# Reading an antibody interface with ribosomal protein uS17

The binder, an antibody Fv, covered a patch of strands and connecting loops on bacterial small ribosomal subunit protein uS17, where hydrophobic and charged side chains lie close together. All structures were modelled, and every verdict on binding came from a computed assessment of the interface rather than a measurement.

Target: MKREKVGRVVSDRMAKTIVVEVERRQRHPLYRKFVNKRSKFHAHDEANRAVIGDLVKIEETRPLSRKKHWKLVEILKQAEA

Starting design: VH: QVQLKQSGAELMKPGASVKISCKATGYTFTSYHIEWVKQRPGHGLEWIGEISPLIGYVNYNEKFKGKATLTADTSSNTAYMQLSSLTSEDSAVYYCARLRPDVLRGRGSGDFAFWGQGTSVTVSS VL: DIQLTQSPASLSASVGETVTITCRASGNIGNELAWYQQKQGKSPQLLVYNANNLADGVPSRFSGSGSGTQYSLKINSLQPEDFGNYYCQHWNNELDTFGGGTKLELK

Co-folded model of the target and the binder:
Amino acid sequence: MKREKVGRVVSDRMAKTIVVEVERRQRHPLYRKFVNKRSKFHAHDEANRAVIGDLVKIEETRPLSRKKHWKLVEILKQAEA
Amino acid sequence: QVQLKQSGAELMKPGASVKISCKATGYTFTSYHIEWVKQRPGHGLEWIGEISPLIGYVNYNEKFKGKATLTADTSSNTAYMQLSSLTSEDSAVYYCARLRPDVLRGRGSGDFAFWGQGTSVTVSS
Amino acid sequence: DIQLTQSPASLSASVGETVTITCRASGNIGNELAWYQQKQGKSPQLLVYNANNLADGVPSRFSGSGSGTQYSLKINSLQPEDFGNYYCQHWNNELDTFGGGTKLELK
Repeated sequence: MKREKVGRVVSDRMAKTIVVEVERRQRHPLYRKFVNKRSKFHAHDEANRAVIGDLVKIEETRPLSRKKHWKLVEILKQAEA
Repeated sequence: QVQLKQSGAELMKPGASVKISCKATGYTFTSYHIEWVKQRPGHGLEWIGEISPLIGYVNYNEKFKGKATLTADTSSNTAYMQLSSLTSEDSAVYYCARLRPDVLRGRGSGDFAFWGQGTSVTVSS
Repeated sequence: DIQLTQSPASLSASVGETVTITCRASGNIGNELAWYQQKQGKSPQLLVYNANNLADGVPSRFSGSGSGTQYSLKINSLQPEDFGNYYCQHWNNELDTFGGGTKLELK
């Protein structure tokens, strides 16, 4: 039931909220190529752990606000300068 | 010390395009977004958008989509804003800005602690 | 989207007076509010962040306050260098919004 996604943090300006951009690769049934789709997800980050550029795993949760339906589970790779 | 140095004033004709630069020094360029702000006399400050130099992510104020194009060059630590199809309403001072450090790793906040000196763009009538 | 309404739009005052500028938000905002000063011909400068914290180097005669939808910037004992324009700002992860500004002029 709980869906997970992996993506990069693209915004961390609000306390306890990050925006994660997830790229999905879809095969077009009529073309011999993949089409990339990018979606943004608002995720709860209670401890303010994630920053822009981090590769993170987020998990679906009950709606915490109008747009925030996800939470931070793990930082898979920290952004490096 | 953090510094944002912008390119000089531009006098442009209607319908032309202009590209404004914002060179960053004194910090790791890829660690913070660059914000862009428009100021016309009598209209206060308007946020145009922001770019992450690290990942190339751009977030535009909907009002400026199609008008402004934000890019960044990490080899020269410079952010750019191109304005297209110039009209008299585009005559303004344009600022680049950077956020104040506020999170555990000092990445940023939402307030603009550092500002460029501004670039005046004048579109002739 | 949150809209910010500043008042007054302009204000005349004498050196030594105390003035208050307000910023009203169209919905509840938390600490995501800042105040800026802009002197003529110069870039804006951050005065107050997170509603009530003074930025480094800002004189203690400046103070920010408020919560919910009502926020204020107070300037005690005005000095000649305080005249200029003042803006409030709110942000979220999608958009930055500025108030319309308040022009503070010498009476």

Numbering runs sequentially along each chain, not by an antibody scheme, and residues without a heavy-chain or light-chain label belong to the target. Initially, the heavy chain lay against V10, E21, K40 and I52, the light chain met S11, M14 and H42, and both reached R13. Each round mutated the best design so far, called the parent.

## Round 1

Heavy-chain S31R changed a residue that grazed A81. Light-chain E32Y replaced a glutamate brushing M14 and A15, and light-chain N92D an asparagine packed against M14. With these mutations, the binder's predicted hold on the target tightened greatly, and this became the parent.

Light-chain Y32 packed against M14 and hydrogen-bonded to the A15 backbone, while light-chain D92 added a bond from its backbone to R13. Heavy-chain R31 found no steady partner, but heavy-chain R107 gained a salt bridge with D45. An aromatic ring plausibly suits methionine, though the credit cannot be divided.

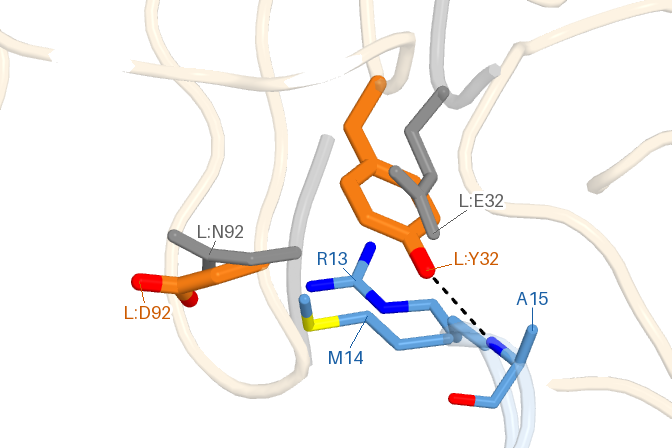
Light-chain E32Y and N92D beside R13, M14 and A15, with old side chains gray, new ones orange and target residues blue. Throughout, dashed lines are the polar contacts of just the one model drawn; the text goes by what most predictions agree on, which may be fewer bonds.

## Round 2

Heavy-chain T30G and Y57R came with light-chain Y32F and D96A. The threonine had skimmed A81, and the heavy-chain tyrosine had rested on V10, E21 and K40, hydrogen-bonding to the last. The light-chain tyrosine had held M14 and A15, and the aspartate had paired with R13. The prediction was that these mutations weakened binding severely.

No reliable pose emerged. Removing two hydrogen-bonding hydroxyls and a salt bridge together may have cost too much.

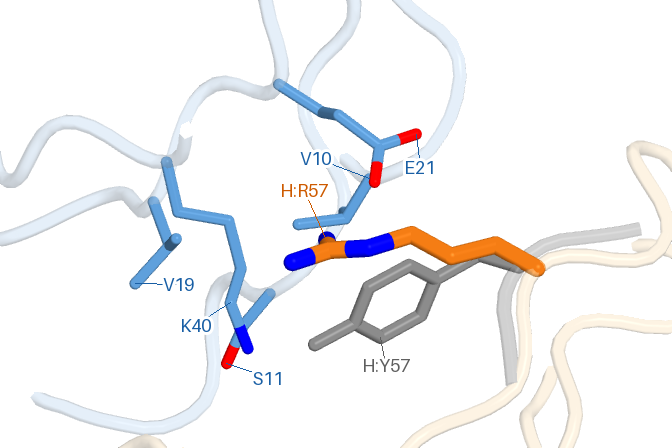
Heavy-chain Y57R, overlaid on the parent's pose, near V10, E21 and K40.

## Round 3

The mutations were heavy-chain I55N, R107I, S109P and G110P. The isoleucine had packed against V10, and the serine and glycine had skirted R13. The arginine had contacted D12, T17, D45, N48 and A50. With these applied, computed binding was sharply reduced.

The model could not place the binder confidently. Isoleucine cannot reproduce arginine's polar bonds, and consecutive prolines may have distorted CDR-H3, the third heavy-chain binding loop.

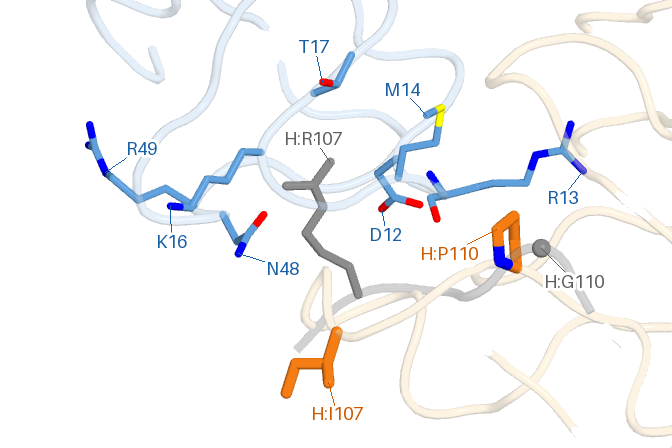
Heavy-chain R107I and G110P, superimposed on the parent's pose, near D12, R13, T17 and N48.

## Round 4

Heavy-chain G106N and G108S replaced glycines lying loosely by V51 and by D12 and R13, respectively. Light-chain N93S changed a residue engaging S11, R13, M14, T17 and V19, and light-chain L95F one that grazed R13. Following these mutations, the target was expected to be bound better than by the parent, and the variant took its place.

Heavy-chain S108 hydrogen-bonded to D12 through both backbone and side chain, while heavy-chain N106 remained peripheral. Light-chain S93 gave up several contacts but bonded to H42, and the light-chain F95 backbone reached R13. Small hydroxyl-bearing residues may fit well around this target loop.

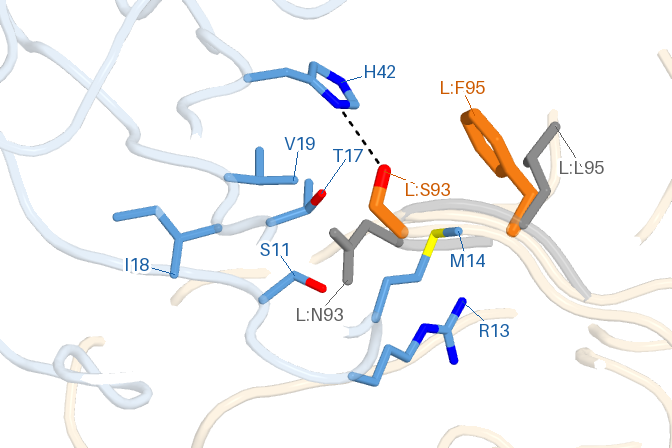
Light-chain N93S and L95F among S11, R13, M14 and H42.

## Round 5

Heavy-chain S52A altered a serine just reaching the target's I52, and light-chain D92G an aspartate whose backbone bonded to R13. With this pair, the modelled grip loosened greatly.

The pose shifted. Light-chain G92 bonded to the A15 backbone instead, and heavy-chain H33 traded V10 and I52 for S11. Glycine's flexibility may have let the interface slip, although the alanine could also have contributed.

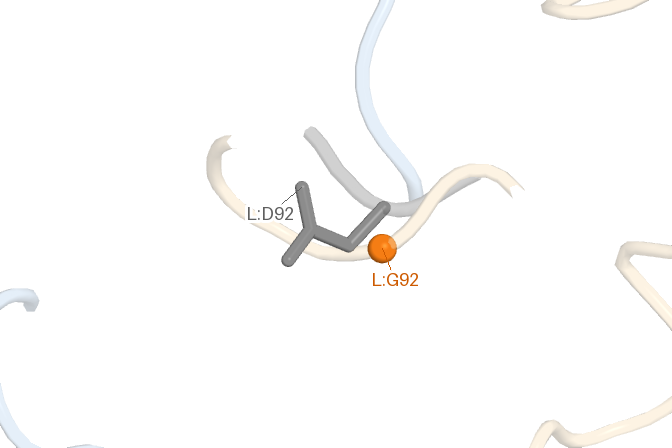
Light-chain D92G, with the old binder overlaid on the new pose and no target residue near enough to draw.

## Round 6

Light-chain S93I and E94P changed neighbors that both hydrogen-bonded to H42. The serine had also contacted S11 and M14, while the glutamate had bonded to R13 and formed a salt bridge with K40. These mutations were predicted to weaken binding drastically.

No trustworthy pose was found. Neither new side chain can hydrogen-bond and proline lacks a backbone NH, so this polar network probably could not form.

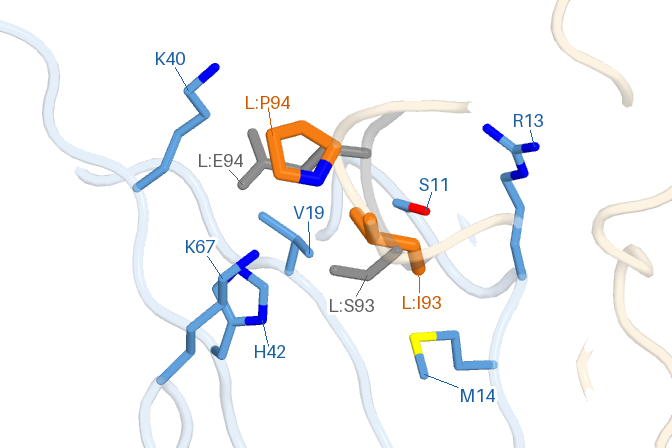
Light-chain S93I and E94P near S11, R13, K40 and H42.

## Round 7

Light-chain D92K reversed the charge of a residue bonded through its backbone to R13. Light-chain S93N restored asparagine where serine had met S11, M14 and H42. With both applied, predicted binding was much reduced.

Light-chain K92 packed against M14 without the R13 bond, and light-chain N93 merely brushed M14. A positive charge near R13 might have displaced this binder loop.

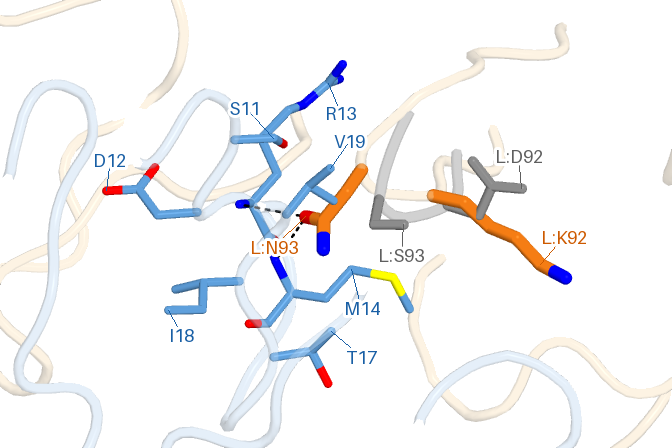
Light-chain D92K and S93N beside S11, R13 and M14.

## Round 8

Heavy-chain Y57F removed the hydroxyl from a ring bonded to K40. Light-chain Y32E, D92N and S93N restored starting residues at positions contacting M14 and A15, R13, and S11, M14 and H42, respectively. Afterwards, the target was expected to be bound far worse than by the parent.

Heavy-chain F57 kept its packing but lost the K40 bond, and light-chain E32 lost the A15 bond. Light-chain N92 still bonded to R13, and light-chain N93 regained many contacts, though not the serine's bond to H42. Those gains apparently did not offset the losses.

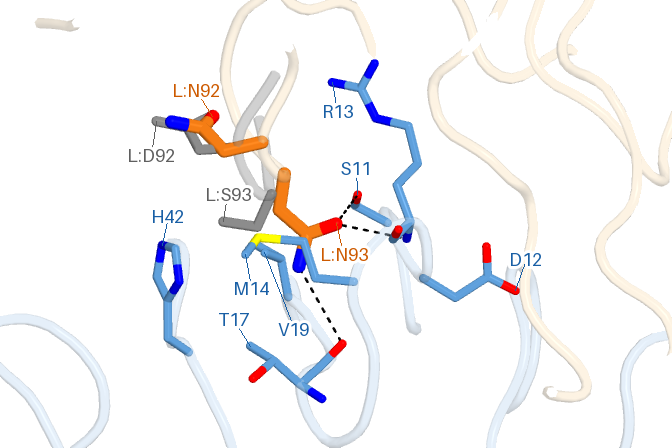
Light-chain D92N and S93N near S11, R13, T17 and H42.

## Round 9

This round combined heavy-chain R31I, E50L, L54I and I55F. The glutamate had formed a salt bridge with R13, and the isoleucine had packed against R8. The arginine had grazed A81, and the leucine G53, A79 and E80. With these mutations, the computed hold slackened greatly.

Heavy-chain F55 packed against R8 and G53, but the other replacements made only glancing contact. Losing the heavy-chain E50 salt bridge is a plausible cause, even though heavy-chain E35 picked up R13.

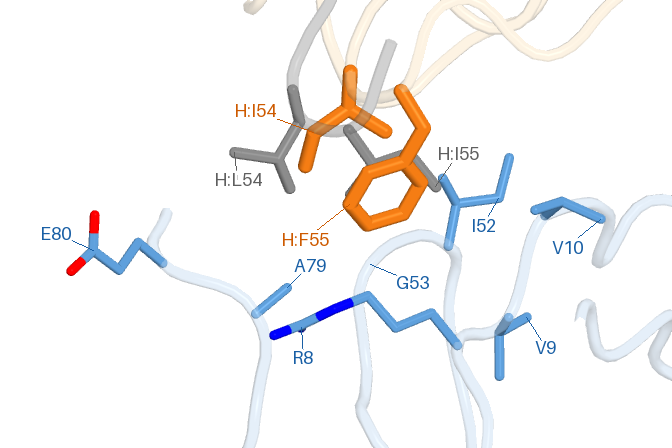
Heavy-chain L54I and I55F near R8, I52 and G53.

## Round 10

Heavy-chain S52I and L99R replaced residues in faint contact with the target's I52 and R13, respectively. The prediction was that the pair strengthened binding, and it became the parent.

Heavy-chain I52 packed against the target's V10 and I52, a natural match of branched hydrophobic side chains. Heavy-chain R99 packed against R13 despite their like charges, perhaps tolerated because heavy-chain E50 was nearby. The hydrophobic fit is the simpler explanation, but neither mutation was tested alone.

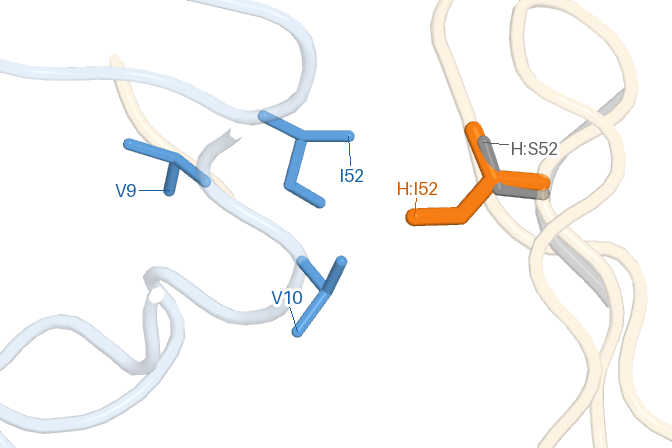
Heavy-chain S52I beside the target's V9, V10 and I52.

## Round 11

Heavy-chain H33R changed a histidine contacting the V10 backbone and I52, and heavy-chain Y57A removed the ring over V10, E21 and K40. Light-chain D92N and S93D altered residues bonded to R13, the first also touching M14 and the second S11 and H42. With these applied, modelled binding fell steeply.

Heavy-chain R33 paired with D12 but lost the V10 bond and brought more positive charge near R13. Heavy-chain A57 hardly reached the target. The mutated light-chain positions kept most contacts, suggesting the heavy-chain changes mattered more.

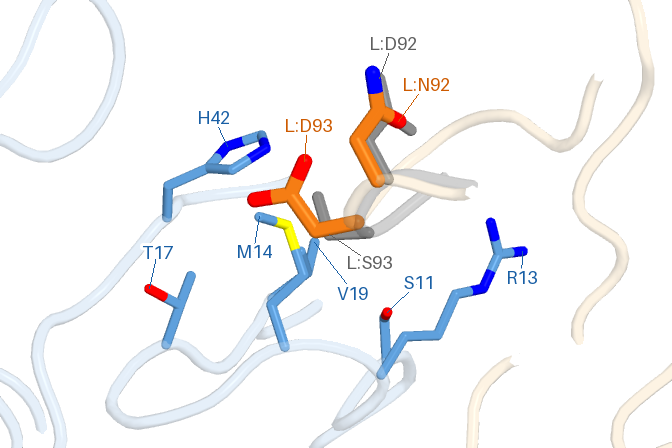
Light-chain D92N and S93D near S11, R13, M14 and H42.

## Round 12

The mutations were heavy-chain R31V, L54F, Y57K and S108Q. In order, the old residues had packed against A79 and A81, skimmed the area around G53, covered V10, E21 and K40, and bonded to D12. Following these changes, the target was predicted to be held far less well than by the parent.

Heavy-chain K57 formed a salt bridge with E21 but left V10 and K40 and approached the like-charged R38. Heavy-chain Q108 kept only the backbone bond to D12, V31 of that chain made faint contact, and its F54 met G53. One charge pair seemingly could not replace a broad aromatic contact.

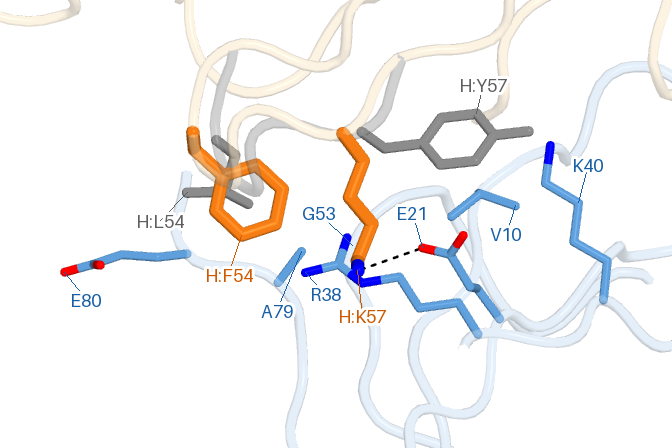
Heavy-chain L54F and Y57K near V10, E21, R38, K40 and G53.

## Round 13

Heavy-chain R105Q replaced a residue packed against N48, and light-chain W91V one packed against R13. With these two, the predicted hold loosened greatly.

Heavy-chain Q105 only grazed N48, while light-chain V91 still touched R13. These modest changes do not fully explain the drop, though valine cannot offer arginine an aromatic face as tryptophan can.

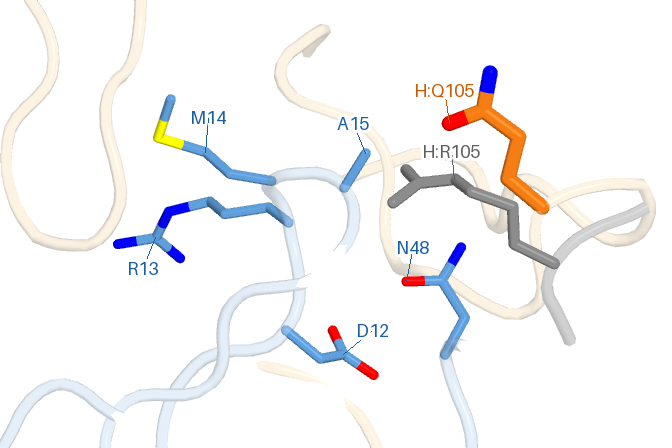
Heavy-chain R105Q near D12, R13 and N48.

## Round 14

Heavy-chain I55A and S109T changed residues lying lightly against R8, V9 and V10, and against R13, respectively. The calculation suggested that they weakened binding.

Both replacements remained marginal, and heavy-chain R31 lost its packing against A79. The contacts offer no clear cause.

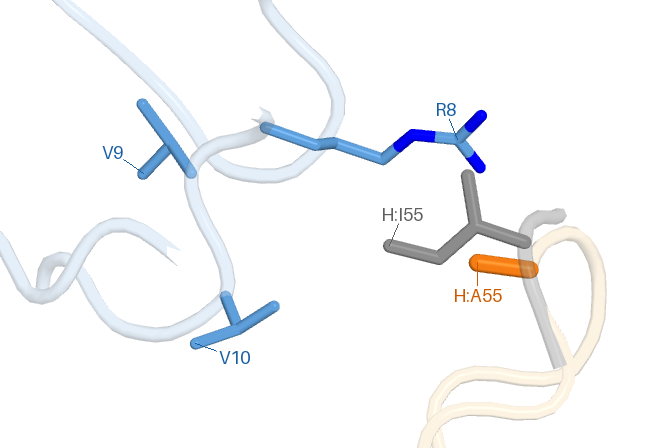
Heavy-chain I55A beside R8, V9 and V10.

## Round 15

Heavy-chain T28V, E50S and S108W replaced residues that had packed against A81, paired with R13 and hydrogen-bonded to D12, respectively. With these applied, expected binding was greatly reduced.

Heavy-chain V28 and S50 had no steady partners, and heavy-chain W108 left D12 for the target's I52. Light-chain D96 paired with R13, but this apparently did not make up for the lost polar contacts.

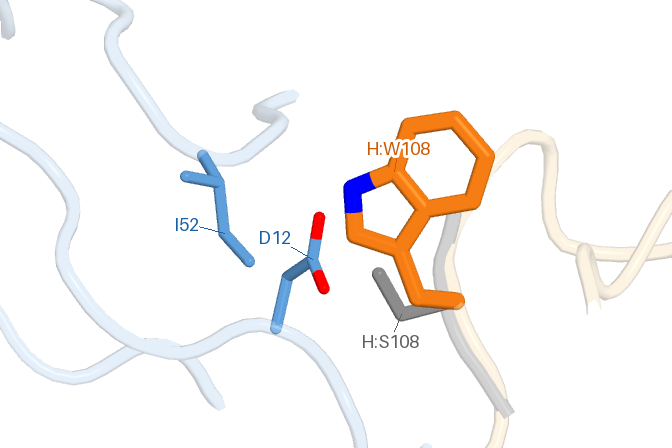
Heavy-chain S108W near the target's D12 and I52.

## What this target wants from a binder

The best design came from round 10 and retained the mutations of rounds 1 and 4. Its modelled interface was confident, and its predicted binding far exceeded the starting design's.

Final design: VH: QVQLKQSGAELMKPGASVKISCKATGYTFTRYHIEWVKQRPGHGLEWIGEIIPLIGYVNYNEKFKGKATLTADTSSNTAYMQLSSLTSEDSAVYYCARRRPDVLRNRSSGDFAFWGQGTSVTVSS VL: DIQLTQSPASLSASVGETVTITCRASGNIGNYLAWYQQKQGKSPQLLVYNANNLADGVPSRFSGSGSGTQYSLKINSLQPEDFGNYYCQHWDSEFDTFGGGTKLELK

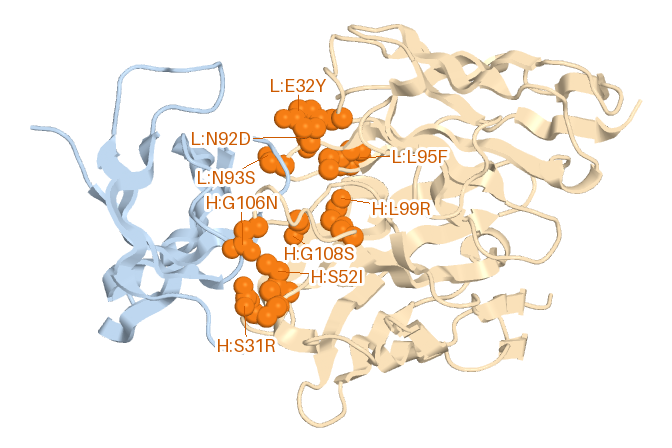
The final complex, with the target pale blue, the binder pale orange and side chains differing from the start as orange spheres.

Every round combined mutations, so individual preferences remain inferences. The predictions favored surrounding the loop from D12 to A15, with an acid at heavy-chain 50 and tryptophan at light-chain 91 for R13, serine at heavy-chain 108 for D12, and tyrosine at light-chain 32 for M14 and A15. Arginines at heavy-chain 105 and 107 met N48, the latter also pairing with D45. Aspartate, serine and glutamate at light-chain 92 to 94 linked the loop to K40 and H42.

Around V10 and the target's I52, the predictions favored histidine at heavy-chain 33, a branched hydrophobic residue at heavy-chain 52, and tyrosine at heavy-chain 57, whose hydroxyl also reached K40.

They disfavored combinations that put proline in either chain's third binding loop, glycine or lysine at light-chain 92, or bulk at heavy-chain 108, or that removed heavy-chain Y57 or E50. New salt bridges did not rescue the predicted binding of such variants.